# Mutations in a minibinder directed at hydrogenase 3 maturation protease

The surface covered by the binder consisted mainly of loops on hydrogenase 3 maturation protease from Clostridiaceae. Two loops supplied hydrophobic side chains, and a third formed a polar, acidic edge. All structures and binding effects described here were predicted by modelling, and none was measured.

Target sequence: MAVKVISIGNILMGDDGVGIRVGERIKDYLEDRNIEFITGETDFQYCASKIQPGDFLFILDAAITGREPGDITVIPIENYIYKGNLYSQHGCSLITLINLYKKEVKGYIIAIEVEEIKFSLELSSLLQSKLNNITKEIIEIIKEVSKCNNL

Starting sequence of the 90-residue binder: MSKRQRIMKRILDTLKSYKDEIVKEYSDLFPEENINAAVAEIIYYSGGDIEVILFIDFFNEDGELKLEVKVTLIHYPDGTQTVEVEKKEF

In silico complex, binder last:
Amino acid sequence: MAVKVISIGNILMGDDGVGIRVGERIKDYLEDRNIEFITGETDFQYCASKIQPGDFLFILDAAITGREPGDITVIPIENYIYKGNLYSQHGCSLITLINLYKKEVKGYIIAIEVEEIKFSLELSSLLQSKLNNITKEIIEIIKEVSKCNNL
Amino acid sequence: MSKRQRIMKRILDTLKSYKDEIVKEYSDLFPEENINAAVAEIIYYSGGDIEVILFIDFFNEDGELKLEVKVTLIHYPDGTQTVEVEKKEF
């Protein structure tokens, strides 16, 4: 069993890349804790190839649910597709592929609410202004979940 | 700007140029509110090739998909790019 953080999203589509931006910011923290970090972007086959049955995953992704931009939702992987109302499109695709390949895993999707999706390498000004606080909050989530699961 | 950021900027600029020209080509048939353009995939190959797929979807007034244009860009390690445009009507 290995603990892995997978960042997904489209870096060419503005805020859709926020999971990737957070992943870049936390990679040194993850290395210090021996947590494998995978920058998956939109290559879900690549992501699935890096996952083994019994792994514990944190999936960093963007969300569009109408909440405040920068809000963070933590969703158990087993509940993600079932809940339907609270999801990201990339997270759904990755989890579907993991299940298709019968790679039984545990973990969470950490979904970050976005402001705008557009052709841009840049996050929106609003999301960029919140990025440090989002990053700190995600580190705390990873710490707490890891502690609670004896990881 | 890092080398990777410069590469991604060139890819984005190329795709925006193709998107703008294709949208203009069909502007008489489809108003902009009936057009959706998004990068669907970015794939990194072990040899250093980067493949990026853009879809431009054109909808009629009833929300039915009528035309989809797929733009496939491949960026090679030597800095050259190829672009393939495929059109599908519904």

In the binder's first helix, Met8 lay against target Ile11, Leu12 and Leu121, and binder Leu12 against target Leu12, Phe119, Ser120 and Leu121. Binder loop residues Val39 and Ile42 made backbone hydrogen bonds to target Asn10 and Thr42, respectively, while binder Tyr44 hydrogen-bonded to target Glu41. Each candidate was made from, and compared with, the best design so far, termed the incumbent.

## A40P and E41V

Given A40P and E41V, the binder was predicted to bind far worse. Binder loop residues Ala40 and Glu41 had only grazed target Thr42, and Ala40 also target Asn10. The candidate had no reliable pose, a result these marginal contacts did not explain.

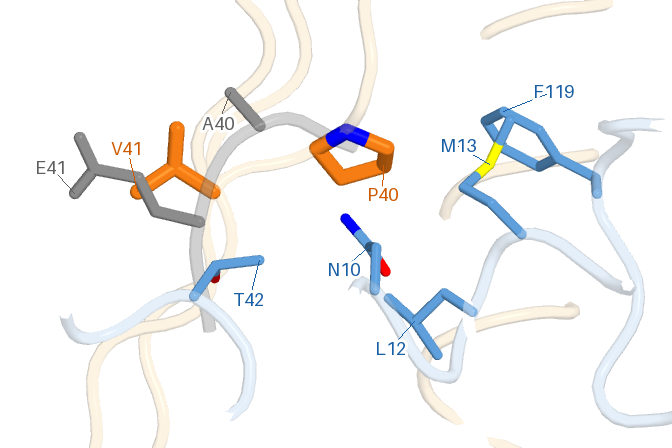
A40P and E41V are shown with target Asn10, Leu12, Met13, Thr42 and Phe119, with old side chains gray, new ones orange and target residues blue. These views use one predicted model apiece and draw its polar contacts as dashes; a bond that most other predictions lack is treated as absent in the text.

## T14V and D49N

The candidate with T14V and D49N had far lower predicted affinity than the incumbent. Neither Thr14, in the binder's first helix, nor Asp49, in its third strand, had touched the target consistently. No dependable complex emerged, perhaps through an effect on the binder's own fold.

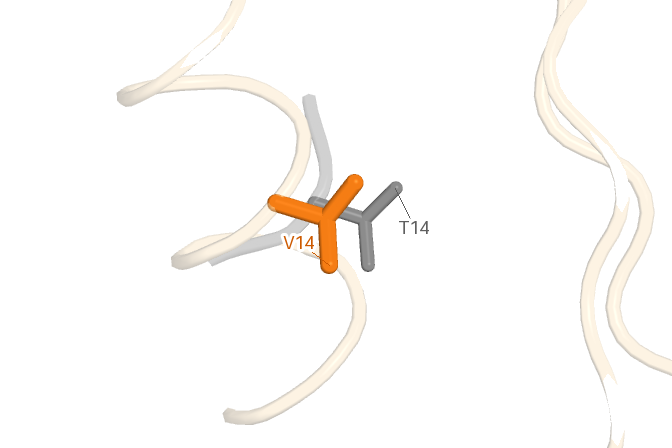
T14V is shown, with no target residue near enough to draw.

## K19G, A40I and E41S

The binder was modified through K19G, A40I and E41S, and its predicted affinity fell sharply. Binder Lys19 had brushed target Phe119, and the two loop residues were similarly peripheral. The candidate could not be placed with confidence. Glycine may have weakened the helix, or the loop may have changed shape. The starting design remained the incumbent.

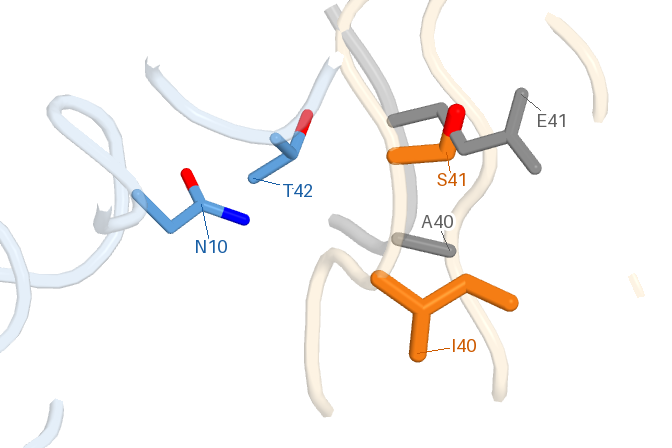
A40I and E41S are shown with target Asn10 and Thr42.

## Q5E, M8F and L12Y

With Q5E, M8F and L12Y in its first helix, the binder was expected to bind better, and all three were carried forward. Binder Phe8 packed against target Ile11 and Leu12, giving up Leu121, while Tyr12 kept the partners of the leucine it replaced. Binder Glu5, in place of a glutamine that had skimmed target Leu121, sat near the like charge of target Glu24.

Elsewhere, binder Arg4 gained a salt bridge to target Glu24, and binder Leu15 and Ala38 reached target Phe119 and Met13, respectively. Binder Ile42 lost its backbone hydrogen bond. The aromatic rings plausibly suited the hydrophobic loops, although no mutation was isolated.

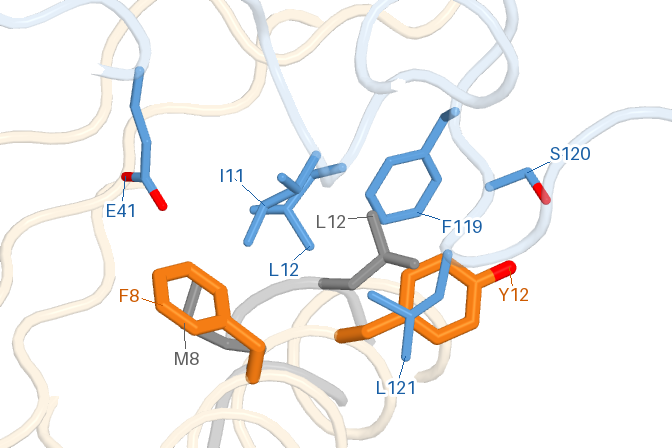
L12Y and M8F are shown with target Ile11, Leu12, Glu41, Phe119, Ser120 and Leu121.

## R4H, A38L and I42N

For the candidate carrying R4H, A38L and I42N, computed affinity was far below the incumbent's. Binder His4 lost arginine's salt bridges to target Glu24 and Glu41. Binder Leu38 met target Tyr87 instead of Met13, and Asn42 traded packing on target Leu12 for a glancing contact with Thr42. The pose shifted, and binder Val39 lost its hydrogen bond to target Asn10, suggesting that several anchors had been disturbed together.

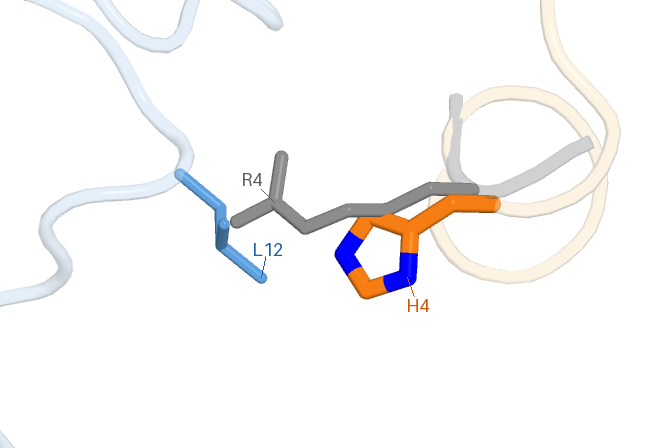
R4H is shown with target Leu12, the old binder being superimposed on the new pose.

## V52W

When the binder was modified through V52W, its predicted affinity held steady. In the binder's third strand, tryptophan rested against target Leu12, which valine had scarcely reached, but binder Phe8 and Ile42 lost contact with that leucine. Binder Tyr44 switched its hydrogen bond from target Glu41 to Thr42. The added bulk apparently just redistributed contacts, and the incumbent was kept.

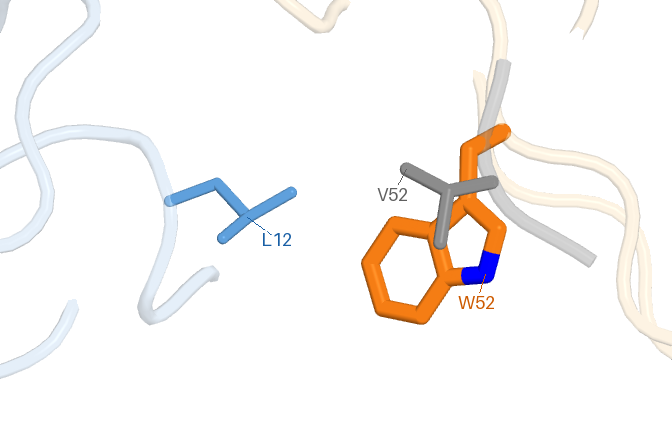
V52W is shown with target Leu12.

## R4E, L15F and L54K

Given R4E, L15F and L54K, the binder was predicted to bind much more weakly. No trustworthy pose was obtained. R4E reversed a charge that had paired with target Glu24 and Glu41, while binder Leu15 and Leu54 had both touched target Phe119. Repulsion, crowding and the cost of burying lysine were all possible causes.

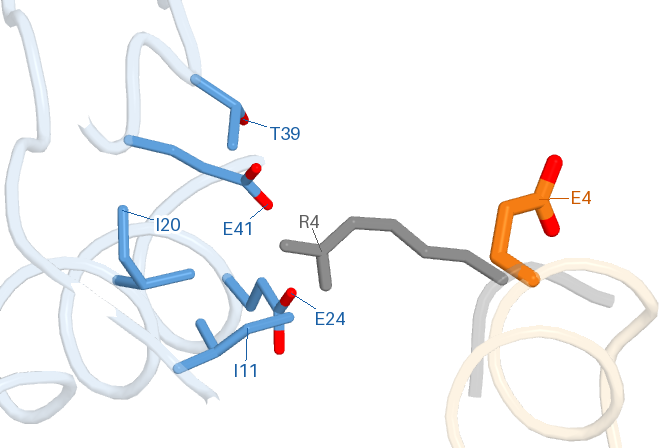
R4E is overlaid on the earlier pose, with target Ile11, Ile20, Glu24, Thr39 and Glu41.

## F8V

The F8V candidate had a predicted affinity similar to the incumbent's and was not adopted. Binder Val8 retained contact with target Ile11 but no longer reached Leu12. A smaller hydrophobic side chain therefore seemed sufficient, with no strict need for a ring.

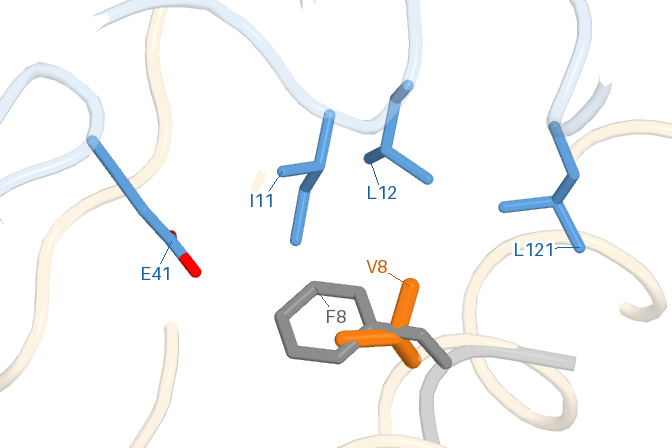
F8V is shown with target Ile11, Leu12, Glu41 and Leu121.

## I11W, L15W and Y44K

The binder was altered through I11W, L15W and Y44K, and its computed affinity dropped steeply. Binder Ile11 had lightly touched target Leu12, binder Leu15 had contacted target Phe119, and binder Tyr44 had hydrogen-bonded to target Glu41. The tryptophans may have overcrowded the helix face, but the new pose was too uncertain to tell.

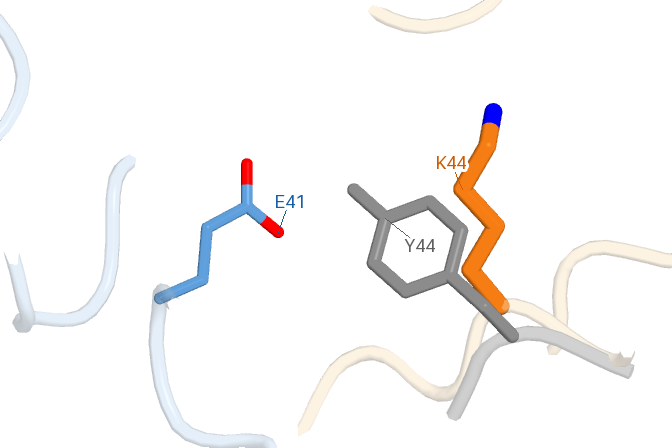
Y44K is overlaid on the earlier pose, with target Glu41.

## R4K, F8Q and Y12E

With R4K, F8Q and Y12E, the binder was expected to bind far worse. It found no convincing placement. Lysine preserved the charge of the salt-bridging binder Arg4, whereas Phe8 and Tyr12, which had covered target Leu12 and its hydrophobic neighbours, gave way to strongly polar residues. These would probably be costly to bury there.

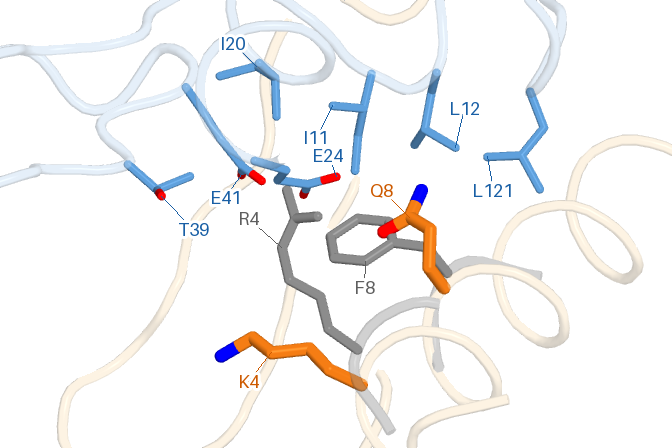
R4K and F8Q are overlaid on the earlier pose, with target residues including Ile11, Leu12, Glu24 and Glu41.

## A38E and Q81M

The candidate with A38E and Q81M had higher predicted affinity and became the incumbent. Glu38, in the binder's first strand, lay against target Met13 as alanine had, while position 81, in the fifth strand, made no stable contact before or after. Binder Phe8 gained contact with target Glu41, and binder Tyr44 with target Asp43, although Arg4 lost its bridge to target Glu24. These changes did not clearly explain the gain or assign it to either mutation.

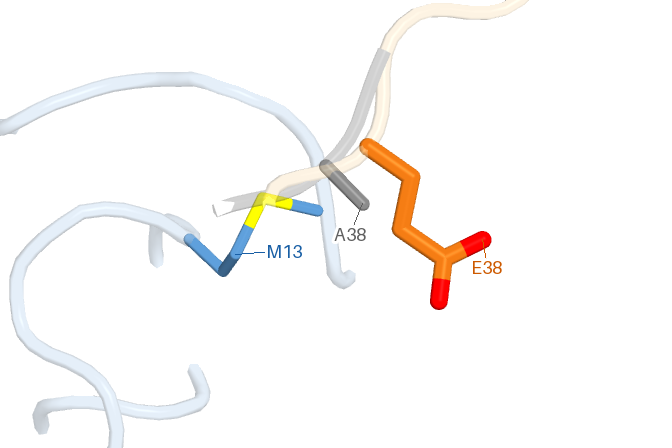
A38E is shown with target Met13.

## Y12D

The binder was modified through Y12D alone, and its predicted affinity fell greatly. Binder Tyr12 had spanned target Leu12, Phe119, Ser120 and Leu121; aspartate held no consistent contact, and the binder adopted a different pose. A short, charged side chain presumably could not bridge the two hydrophobic loops.

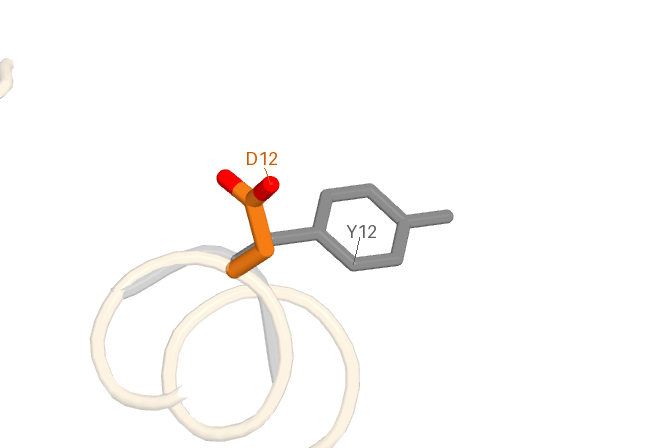
Y12D is shown with the old binder superimposed on the new pose and no target residue near enough to draw.

## R4Y and L54V

Given R4Y and L54V, the binder was predicted to bind far less well. Binder Tyr4 only grazed target Glu41, where arginine had formed a salt bridge, and Val54 fell short of target Phe119. Binder Val39 also lost its hydrogen bond to target Asn10, and Val52 its contact with target Leu12. Lost charge, lost reach or both could have been responsible.

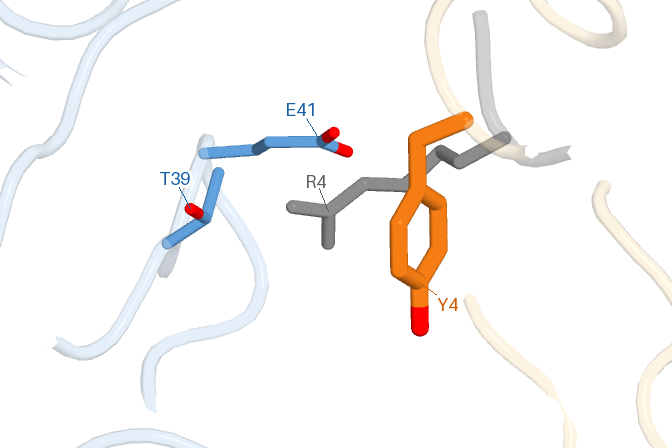
R4Y is shown with target Thr39 and Glu41.

## R4K, F8A and Y12M

The R4K, F8A and Y12M candidate had much lower computed affinity than the incumbent. Its pose was unresolved. Binder Arg4 and Phe8 had both engaged target Glu41, and Phe8 and Tyr12 had flanked target Leu12. Keeping a positive charge and nonpolar side chains was apparently insufficient, which suggested that size and shape also mattered.

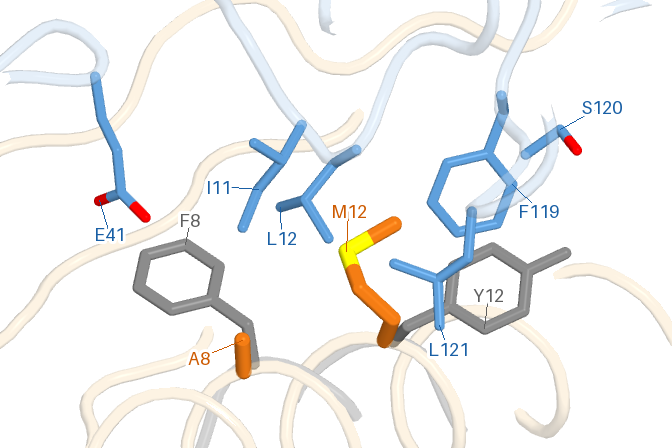
Y12M and F8A are overlaid on the earlier pose, with target Ile11, Leu12, Glu41, Phe119, Ser120 and Leu121.

## Y44K

When the binder was modified through Y44K alone, its predicted affinity fell. Tyr44, in the binder's second strand, had hydrogen-bonded to target Glu41 and rested on Thr42 and Asp43. Lysine formed a salt bridge with that glutamate, and binder Arg4 regained its bridge to target Glu24. These ion pairs seemingly did not repay the loss of the ring's packing.

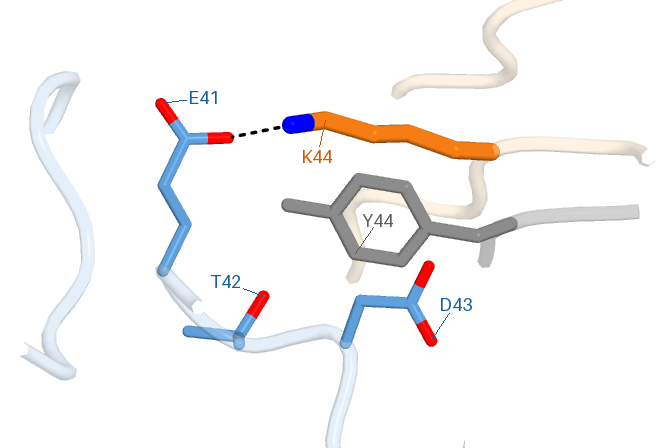
Y44K is shown with target Glu41, Thr42 and Asp43.

## A40P

With A40P alone, the binder was expected to bind better, and the mutation was retained. Binder Ala40 had made no lasting contact in the incumbent, whereas proline lightly touched target Asn10. Binder Ile42 gained packing on that asparagine, and Val39 lost contact with target Leu12. Proline may have stiffened the loop in a suitable shape. Its earlier failure alongside E41V might thus have reflected that partner or the different background.

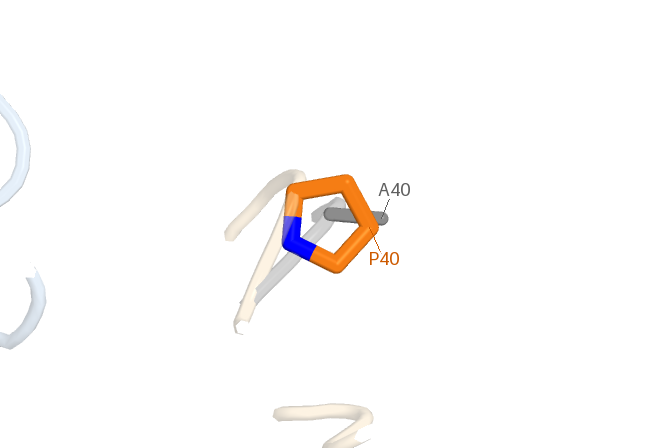
A40P is shown, with no target residue near enough to draw.

## E38I, V39F and Y44H

For the candidate with E38I, V39F and Y44H, predicted affinity was far lower. Binder Ile38 lost contact with target Met13. Binder Phe39 kept that methionine but lost target Phe119 and the backbone hydrogen bond to Asn10, and binder Lys16 also left Phe119. Binder His44 still hydrogen-bonded to target Glu41 but lacked tyrosine's packing. The bulkier Phe39 may have displaced the loop, although its effect was not isolated.

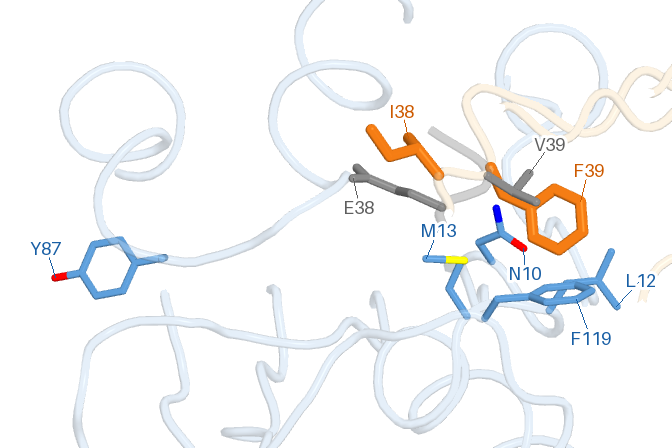
V39F and E38I are shown with target Asn10, Leu12, Met13, Tyr87 and Phe119.

## The final design and the target's preferences

The best design combined Q5E, M8F, L12Y, A38E, A40P and Q81M. It was predicted to bind far better than the starting design, with a confidently modelled interface.

Final sequence: MSKRERIFKRIYDTLKSYKDEIVKEYSDLFPEENINAEVPEIIYYSGGDIEVILFIDFFNEDGELKLEVKVTLIHYPDGTMTVEVEKKEF

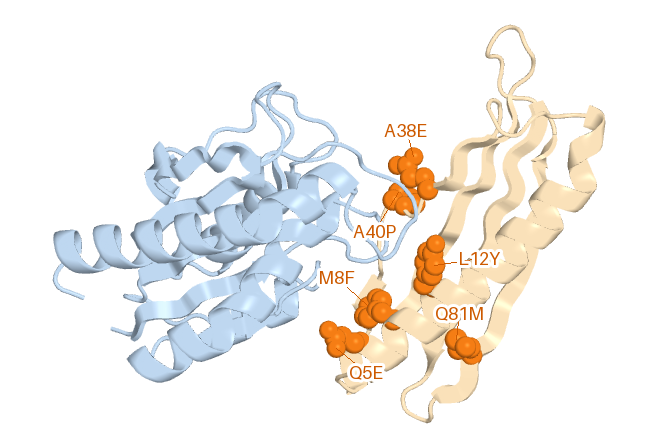
The final complex is shown with the target pale blue, the binder pale orange and side chains differing from the start as orange spheres.

The predictions favored broad hydrophobic coverage of target Ile11, Leu12, Met13, Phe119 and Leu121. On the binder, this meant a large residue such as tyrosine at position 12, phenylalanine or valine at 8, and leucines at 15 and 54 beside target Phe119. The preferred binder loop held Val39, with its backbone hydrogen bond to target Asn10, together with Pro40 and Ile42. Target Glu41 was best met by binder Arg4 and Tyr44, which combined a salt bridge, a hydrogen bond and ring packing along the acidic edge.

The clearest things to avoid were aspartate at binder position 12 and lysine at 44, each tested alone. Less certainly, because the mutations came in groups, the predictions disfavored replacing binder Arg4 or Glu41, enlarging residues 15 or 39, and shortening or charging residue 54.